# Side-chain changes in a nanobody designed against a ComF family protein

The target was a ComF family protein from Oceanospirillaceae.

Target sequence: MICGRCLKKPPAFDNCSAAFAYRFPLDQLIPRIKYRDSPADLGWLAEAMALELRGTSLPDVLIPVPLAPARLRRRGYNQAELLAARLGRHFSIPLDRHSLTKPRDTRHQMALAGAERRRNLKDAFRWEGTSYRHIALVDDVMTTGTTVNVIAALLKKSGIERVDVWVLARTPEPGD

Starting nanobody, numbered sequentially along the chain: EVQLVESGGGLVQAGGSLRLSCVASGITLNSDLNAWYRQPPGNERDWVATIINGRRLYADSVKGRFTVSRDNAKNTLYLQMNSLEPEDTATYYCWDLRYQIWGQGTLVTVSS

This is the structural model for those sequences.
Amino acid sequence: MICGRCLKKPPAFDNCSAAFAYRFPLDQLIPRIKYRDSPADLGWLAEAMALELRGTSLPDVLIPVPLAPARLRRRGYNQAELLAARLGRHFSIPLDRHSLTKPRDTRHQMALAGAERRRNLKDAFRWEGTSYRHIALVDDVMTTGTTVNVIAALLKKSGIERVDVWVLARTPEPGD
Amino acid sequence: EVQLVESGGGLVQAGGSLRLSCVASGITLNSDLNAWYRQPPGNERDWVATIINGRRLYADSVKGRFTVSRDNAKNTLYLQMNSLEPEDTATYYCWDLRYQIWGQGTLVTVSS
């Protein structure tokens, strides 16, 4: 029987690079890291990401995955932005923290069916940038990849040629 | 071969102290993220402490009693456990982020 999760619809992003597998115990440890209060931790984690990225084609710009407004107010910072800033300094790649936004909070994604979830997320992001050929989206964790896939589709629709995903950790896929 | 080997466990009376060691071979611990977990009899592994660069984090149940440290010259992670209680009885495991590996564990038994 063919796996239903292996359907014919490839993701809109071109590649995903992760330094670590997001599984026990790392899935408990990452949330305990307070990036703003621990510059050394952030630096070390960004260096681990950079090692995984050696030899890859570098993008024109780094774009952190935006945080929902309510979560940003609660936390006070965006972890993806802090990581992207470190990686930008490491590779001498500019950071664009303004062209991709999440102007509204979305409903709980886990409660929605697949097609409805994708529709809810499609309207959650806004792109106002121009002139990039190759973008890397930066985040700390990728689980299903649904959010970055929606963003990549939006970017491709606007004319961006290549969208890579750079994360600290991702959930391993079956067969990995 | 990459390995982590815990030692220093044993039987101790409540109120006593133990120092656990985790010696790494085939890898260098340096500034890596390392953690201690413990598995009480019949239970799942619970987080105890994390060390990353210059920061140490602790579970509430051990804060003030346990200290995690690393000696890079000896390539060894330590857990100093003071004021031990019977609830601290568990097999203690060390973990390394870079290779995402566990040690074999060392048993700590705290008697009343």

All structures and effects on binding described here were predicted by computation, and none was measured.

## Trial 1: Gln100Tyr

The predicted effect of Gln100Tyr on binding was strongly detrimental. In the starting design, which served as the first template, Gln100 of CDR3 lay against target Phe20 and Ala21 and hydrogen-bonded to the Ala21 backbone. Tyrosine may have been unable to replace that amide contact, but the variant could not be placed reliably on the target, so the cause remained uncertain.

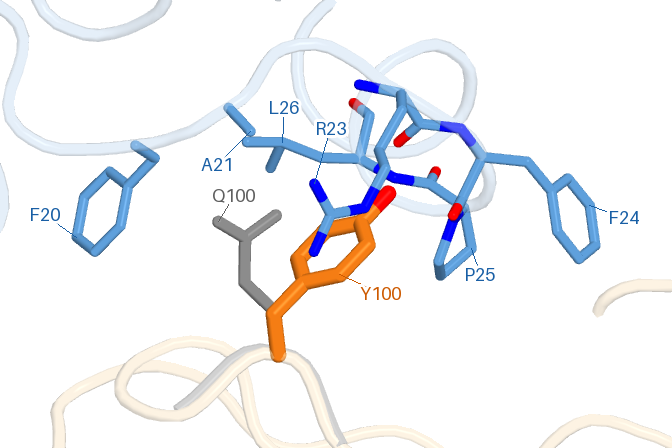
Gln100Tyr laid onto the template's pose near target Phe20 and Ala21, with the old side chain in gray, the new one in orange and target residues in blue. Dashes in these pictures mark polar contacts in a single prediction; the discussion ignores those that don't recur across predictions.

## Trial 2: Arg55Ser

Carrying Arg55Ser, the modelled complex appeared more stable than the template. Arg55, in CDR2, had only grazed target Lys34, Asp37, Ser38 and Asp41. Serine hydrogen-bonded to target Ser38 and Asp41, and the backbones of binder residues 53, 54 and 55 all gained hydrogen bonds to Asp41. The small polar side chain probably let the loop close around the carboxylate, a good acceptor for backbone amides. This variant became the template.

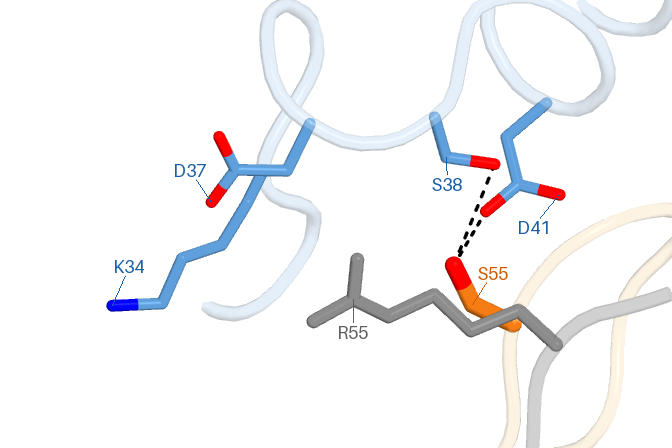
Arg55Ser with target Lys34, Asp37, Ser38 and Asp41.

## Trial 3: Ser31Glu/Ser55Ile

Ser31Glu/Ser55Ile was expected to lower affinity sharply. In CDR1, the backbone hydrogen bond from Ser31 to target Trp44 gave way to a marginal contact. Ile55, lacking a hydroxyl, traded the bonds to target Ser38 and Asp41 for packing against Arg36, and binder Ile52 and Asn53 also lost their hold on Asp41. With both loops disturbed, the loss could not be assigned to either change.

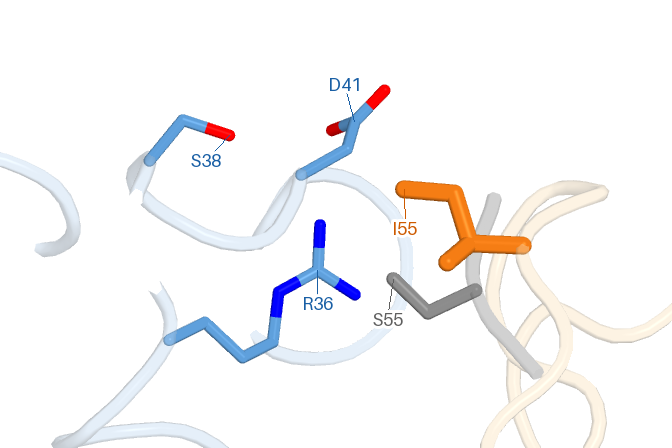
Ser55Ile with target Arg36, Ser38 and Asp41.

## Trial 4: Ser31Pro

The computed effect of Ser31Pro on binding was severely detrimental. The bond to target Trp44 disappeared, and proline made no lasting contact in its place. Proline lacks an amide hydrogen and restricts the backbone, either of which could explain this. The disturbance reached CDR2, where Asn53 and Gly54 lost their backbone bonds to target Asp41.

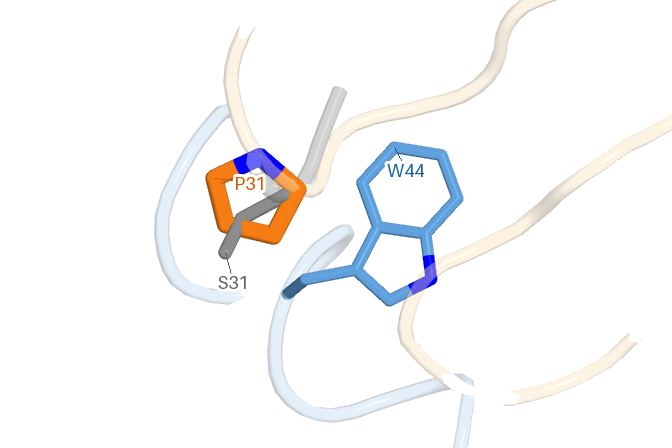
Ser31Pro with target Trp44.

## Trial 5: Ile52Val

With Ile52Val, the predicted complex appeared less stable than the template. Ile52 of CDR2 had rested against target Ile33 and Asp41, whereas valine, one carbon smaller, met target Trp44. Binder Asn53 and Gly54 lost their bonds to Asp41, suggesting that isoleucine helped to position the loop. New packing elsewhere, including binder Leu57 against target Arg36, did not compensate.

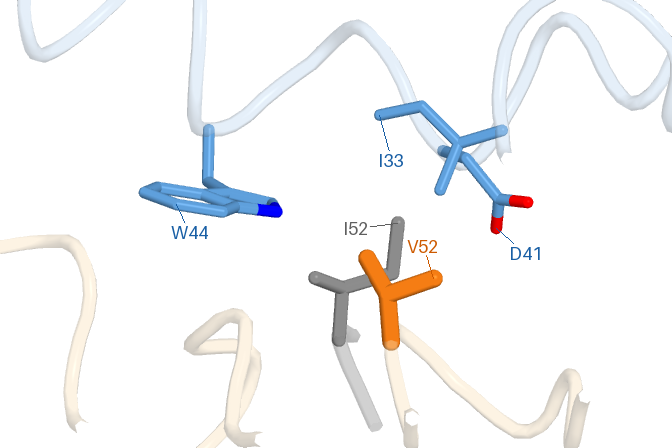
Ile52Val with target Ile33, Asp41 and Trp44.

## Trial 6: Ala35Leu/Gln100Tyr

Ala35Leu/Gln100Tyr was expected to reduce affinity greatly. Binder Ala35 had touched target Leu29, but the larger leucine reached Pro25, and framework Tyr37 lost both its packing with target Pro25 and its hydrogen bond to Gln28. A salt bridge formed between binder Asp60 and target Arg32, while Tyr100 only brushed the target. Leucine may have crowded Tyr37, although Gln100Tyr had already fared badly alone and could also account for the result.

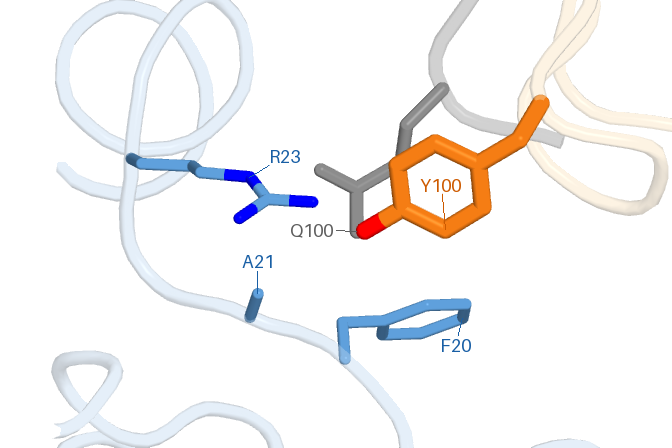
Gln100Tyr with target Phe20, Ala21 and Arg23.

## Trial 7: Ser55Pro

The effect of Ser55Pro on predicted binding was detrimental. Proline lay against target Arg36 in place of serine's bonds to Ser38 and Asp41, and binder Ile52 and Asn53 lost contacts with Asp41 as well. With neither a hydroxyl nor a backbone amide hydrogen, proline presumably had nothing to offer the carboxylate.

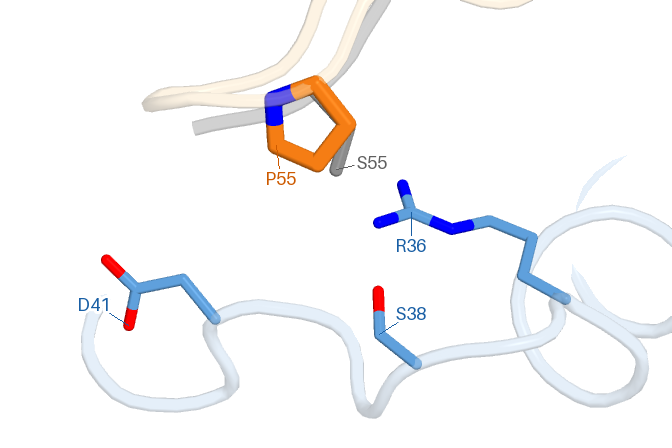
Ser55Pro with target Arg36, Ser38 and Asp41.

## Trial 8: Ser55Thr/Arg98Lys

Carrying Ser55Thr/Arg98Lys, the modelled complex appeared far less stable than the template. Threonine kept a hydroxyl, yet it too left target Ser38 and Asp41 for Arg36, and the neighboring backbone bonds to Asp41 were lost. Its extra methyl group may not have fitted the loop's bound shape. In CDR3, Lys98 skimmed target Phe20 much as arginine had, but its share in the outcome could not be separated.

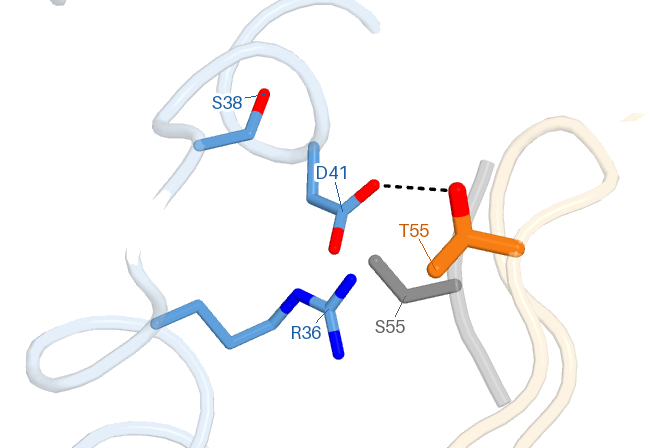
Ser55Thr with target Arg36, Ser38 and Asp41.

## Trial 9: Ser31Ile

Ser31Ile in the binder was expected to lower affinity substantially. Isoleucine lost the backbone bond to target Trp44 and found no stable partner, while binder Asn53 and Gly54 again released target Asp41. Since isoleucine retains its amide hydrogen, an altered loop shape offered a better common explanation for this result and that of Ser31Pro than a missing donor.

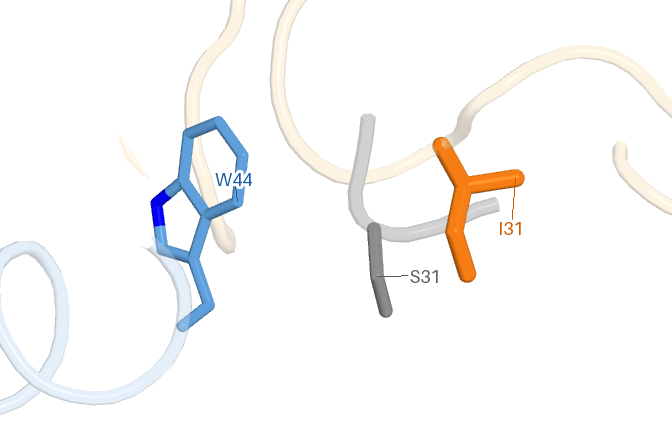
Ser31Ile with target Trp44.

## Trial 10: Ser31Asn/Leu33Phe

The predicted effect of Ser31Asn/Leu33Phe on binding was favorable. Asn31 preserved the backbone bond to target Trp44, unlike the earlier replacements there. Leu33, also in CDR1, had packed against Trp44 alone, whereas phenylalanine reached target Leu29, Ile33, Trp44 and Leu45. The aromatic ring plausibly filled this hydrophobic, helical patch more completely, although neither change was tested alone. Both were carried forward with Ser55 as the new template.

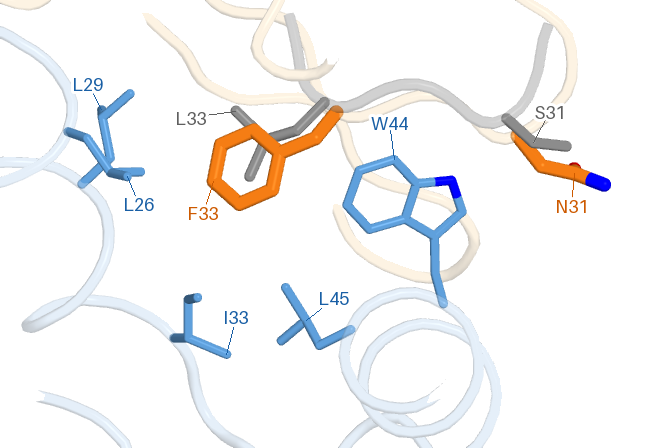
Ser31Asn/Leu33Phe with target Leu26, Leu29, Ile33, Trp44 and Leu45.

## Trial 11: Arg98Tyr

With Arg98Tyr, the computed complex appeared much less stable than the template. Arginine had made only glancing contact with target Phe20 and Trp44, as tyrosine did with Phe20 and Leu51. These local contacts did not explain so large a loss. The effect may have been indirect, since backbone bonds from binder Asn31 to target Trp44 and from binder Ser55 to target Asp41 both disappeared.

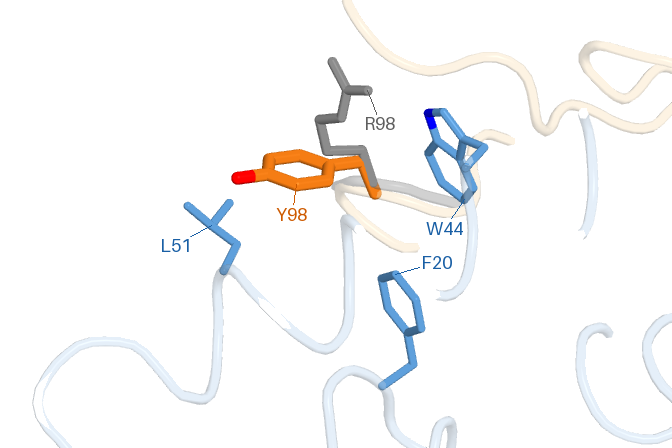
Arg98Tyr with target Phe20, Trp44 and Leu51.

## Trial 12: Ile52Val

Ile52Val, now made in the Phe33 template, was expected to weaken binding greatly. Valine again exchanged target Ile33 and Asp41 for Trp44. Binder Phe33, Tyr37 and Asn53 lost their packing against target Leu45, Leu29 and Ala40, respectively. The setback in both templates suggested that isoleucine helped to seat the wider interface.

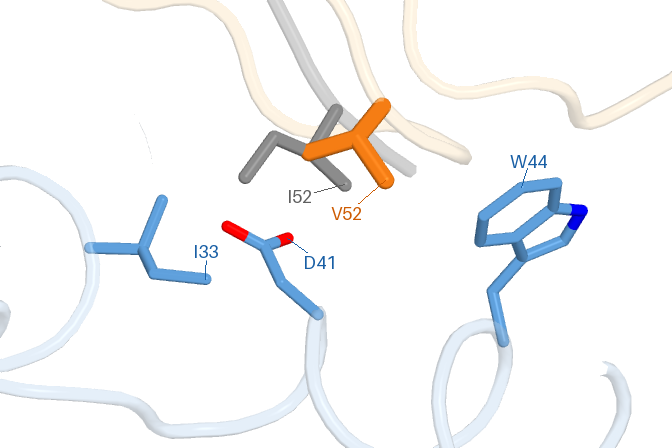
Ile52Val with target Ile33, Asp41 and Trp44.

## Trial 13: Leu97Trp/Arg98Leu

The modelled effect of Leu97Trp/Arg98Leu on binding was strongly detrimental. Leu97 of CDR3 had nestled among target Phe20, Leu26 and Trp44, while Arg98 was peripheral. Tryptophan may have been too large for that hydrophobic site, but no dependable binding geometry emerged, and the loss of arginine could also have contributed.

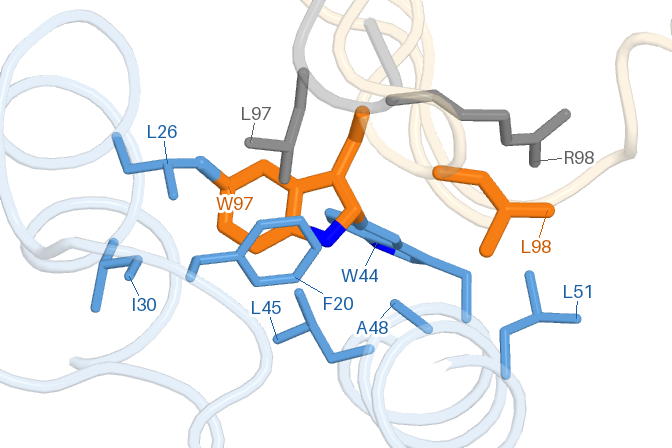
Leu97Trp/Arg98Leu with target residues including Phe20, Leu26, Trp44 and Leu51.

## Trial 14: Phe33Leu/Ile52Tyr

Carrying Phe33Leu/Ile52Tyr, the predicted complex appeared less stable than the template. The restored leucine kept contact with target Ile33 and Trp44 but fell short of Leu29 and Leu45. Tyr52 retained target Ile33 and exchanged Asp41 for Trp44, and binder Asn31 and Asn53 lost their backbone bonds to the target. Poorer hydrophobic filling and a displaced CDR2 were both plausible causes.

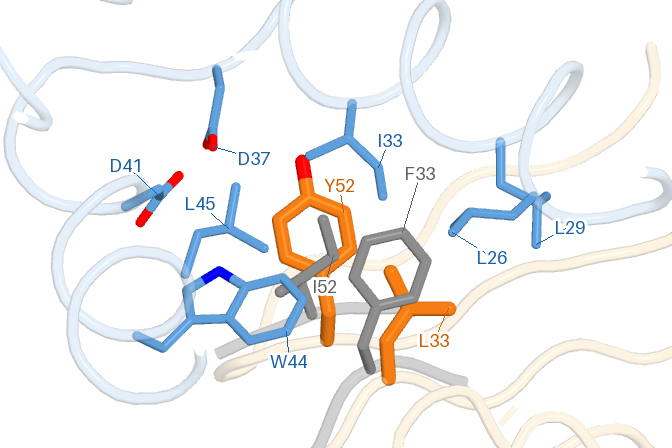
Phe33Leu/Ile52Tyr with target residues including Leu29, Ile33, Asp41, Trp44 and Leu45.

## Trial 15: Gly54Glu

Gly54Glu in the binder was expected to leave affinity essentially intact. Glutamate kept the CDR2 backbone bond to target Asp41, packed against target Ala40 and hydrogen-bonded to its backbone. It also brought a negative charge close to Asp41, which may have offset the added contacts. The template was retained.

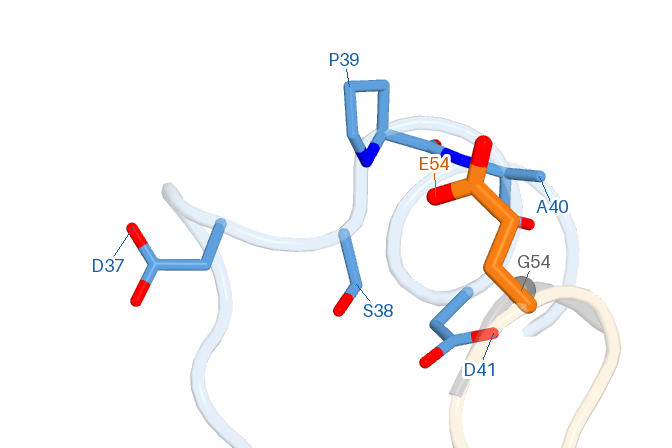
Gly54Glu with target Asp37, Ser38, Pro39, Ala40 and Asp41.

## The resulting design and the target's preferences

The best design was that of trial 10, carrying Ser31Asn/Leu33Phe/Arg55Ser. It was predicted to bind better than the starting nanobody, and its interface was modelled with confidence.

Final sequence: EVQLVESGGGLVQAGGSLRLSCVASGITLNNDFNAWYRQPPGNERDWVATIINGSRLYADSVKGRFTVSRDNAKNTLYLQMNSLEPEDTATYYCWDLRYQIWGQGTLVTVSS

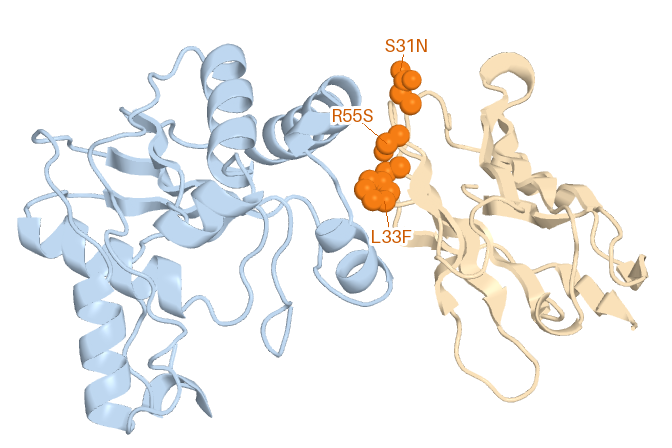
The whole final complex, with the target in pale blue, the binder in pale orange and the side chains that differ from the start as orange spheres.

The predictions favored a binder that covered the target's hydrophobic helical surface with aromatic and aliphatic side chains. Binder Phe33 spanned target Leu29, Ile33, Trp44 and Leu45, and binder Leu97 met Phe20, Leu26 and Trp44. Binder Tyr37, Trp47, Trp95 and Trp102, which were never varied, covered target residues between Phe24 and Arg32.

They also favored two polar anchors. The CDR2 backbone at positions 53 to 55 bonded to target Asp41, an arrangement best served by isoleucine at 52 and a small, unbranched serine at 55, with glycine or glutamate tolerated at 54. In CDR1, serine or asparagine at 31 supported the backbone bond to target Trp44.

The binder changes disfavored on their own were proline at 31 or 55, isoleucine at 31, valine at 52 and tyrosine at 98 or 100. Branched residues at 55 and greater bulk at 35, 52 or 97 fared poorly only as tested in pairs, making that evidence weaker. Whenever CDR2 gave up bonds to target Asp41 and gained contact with Arg36, predicted binding suffered.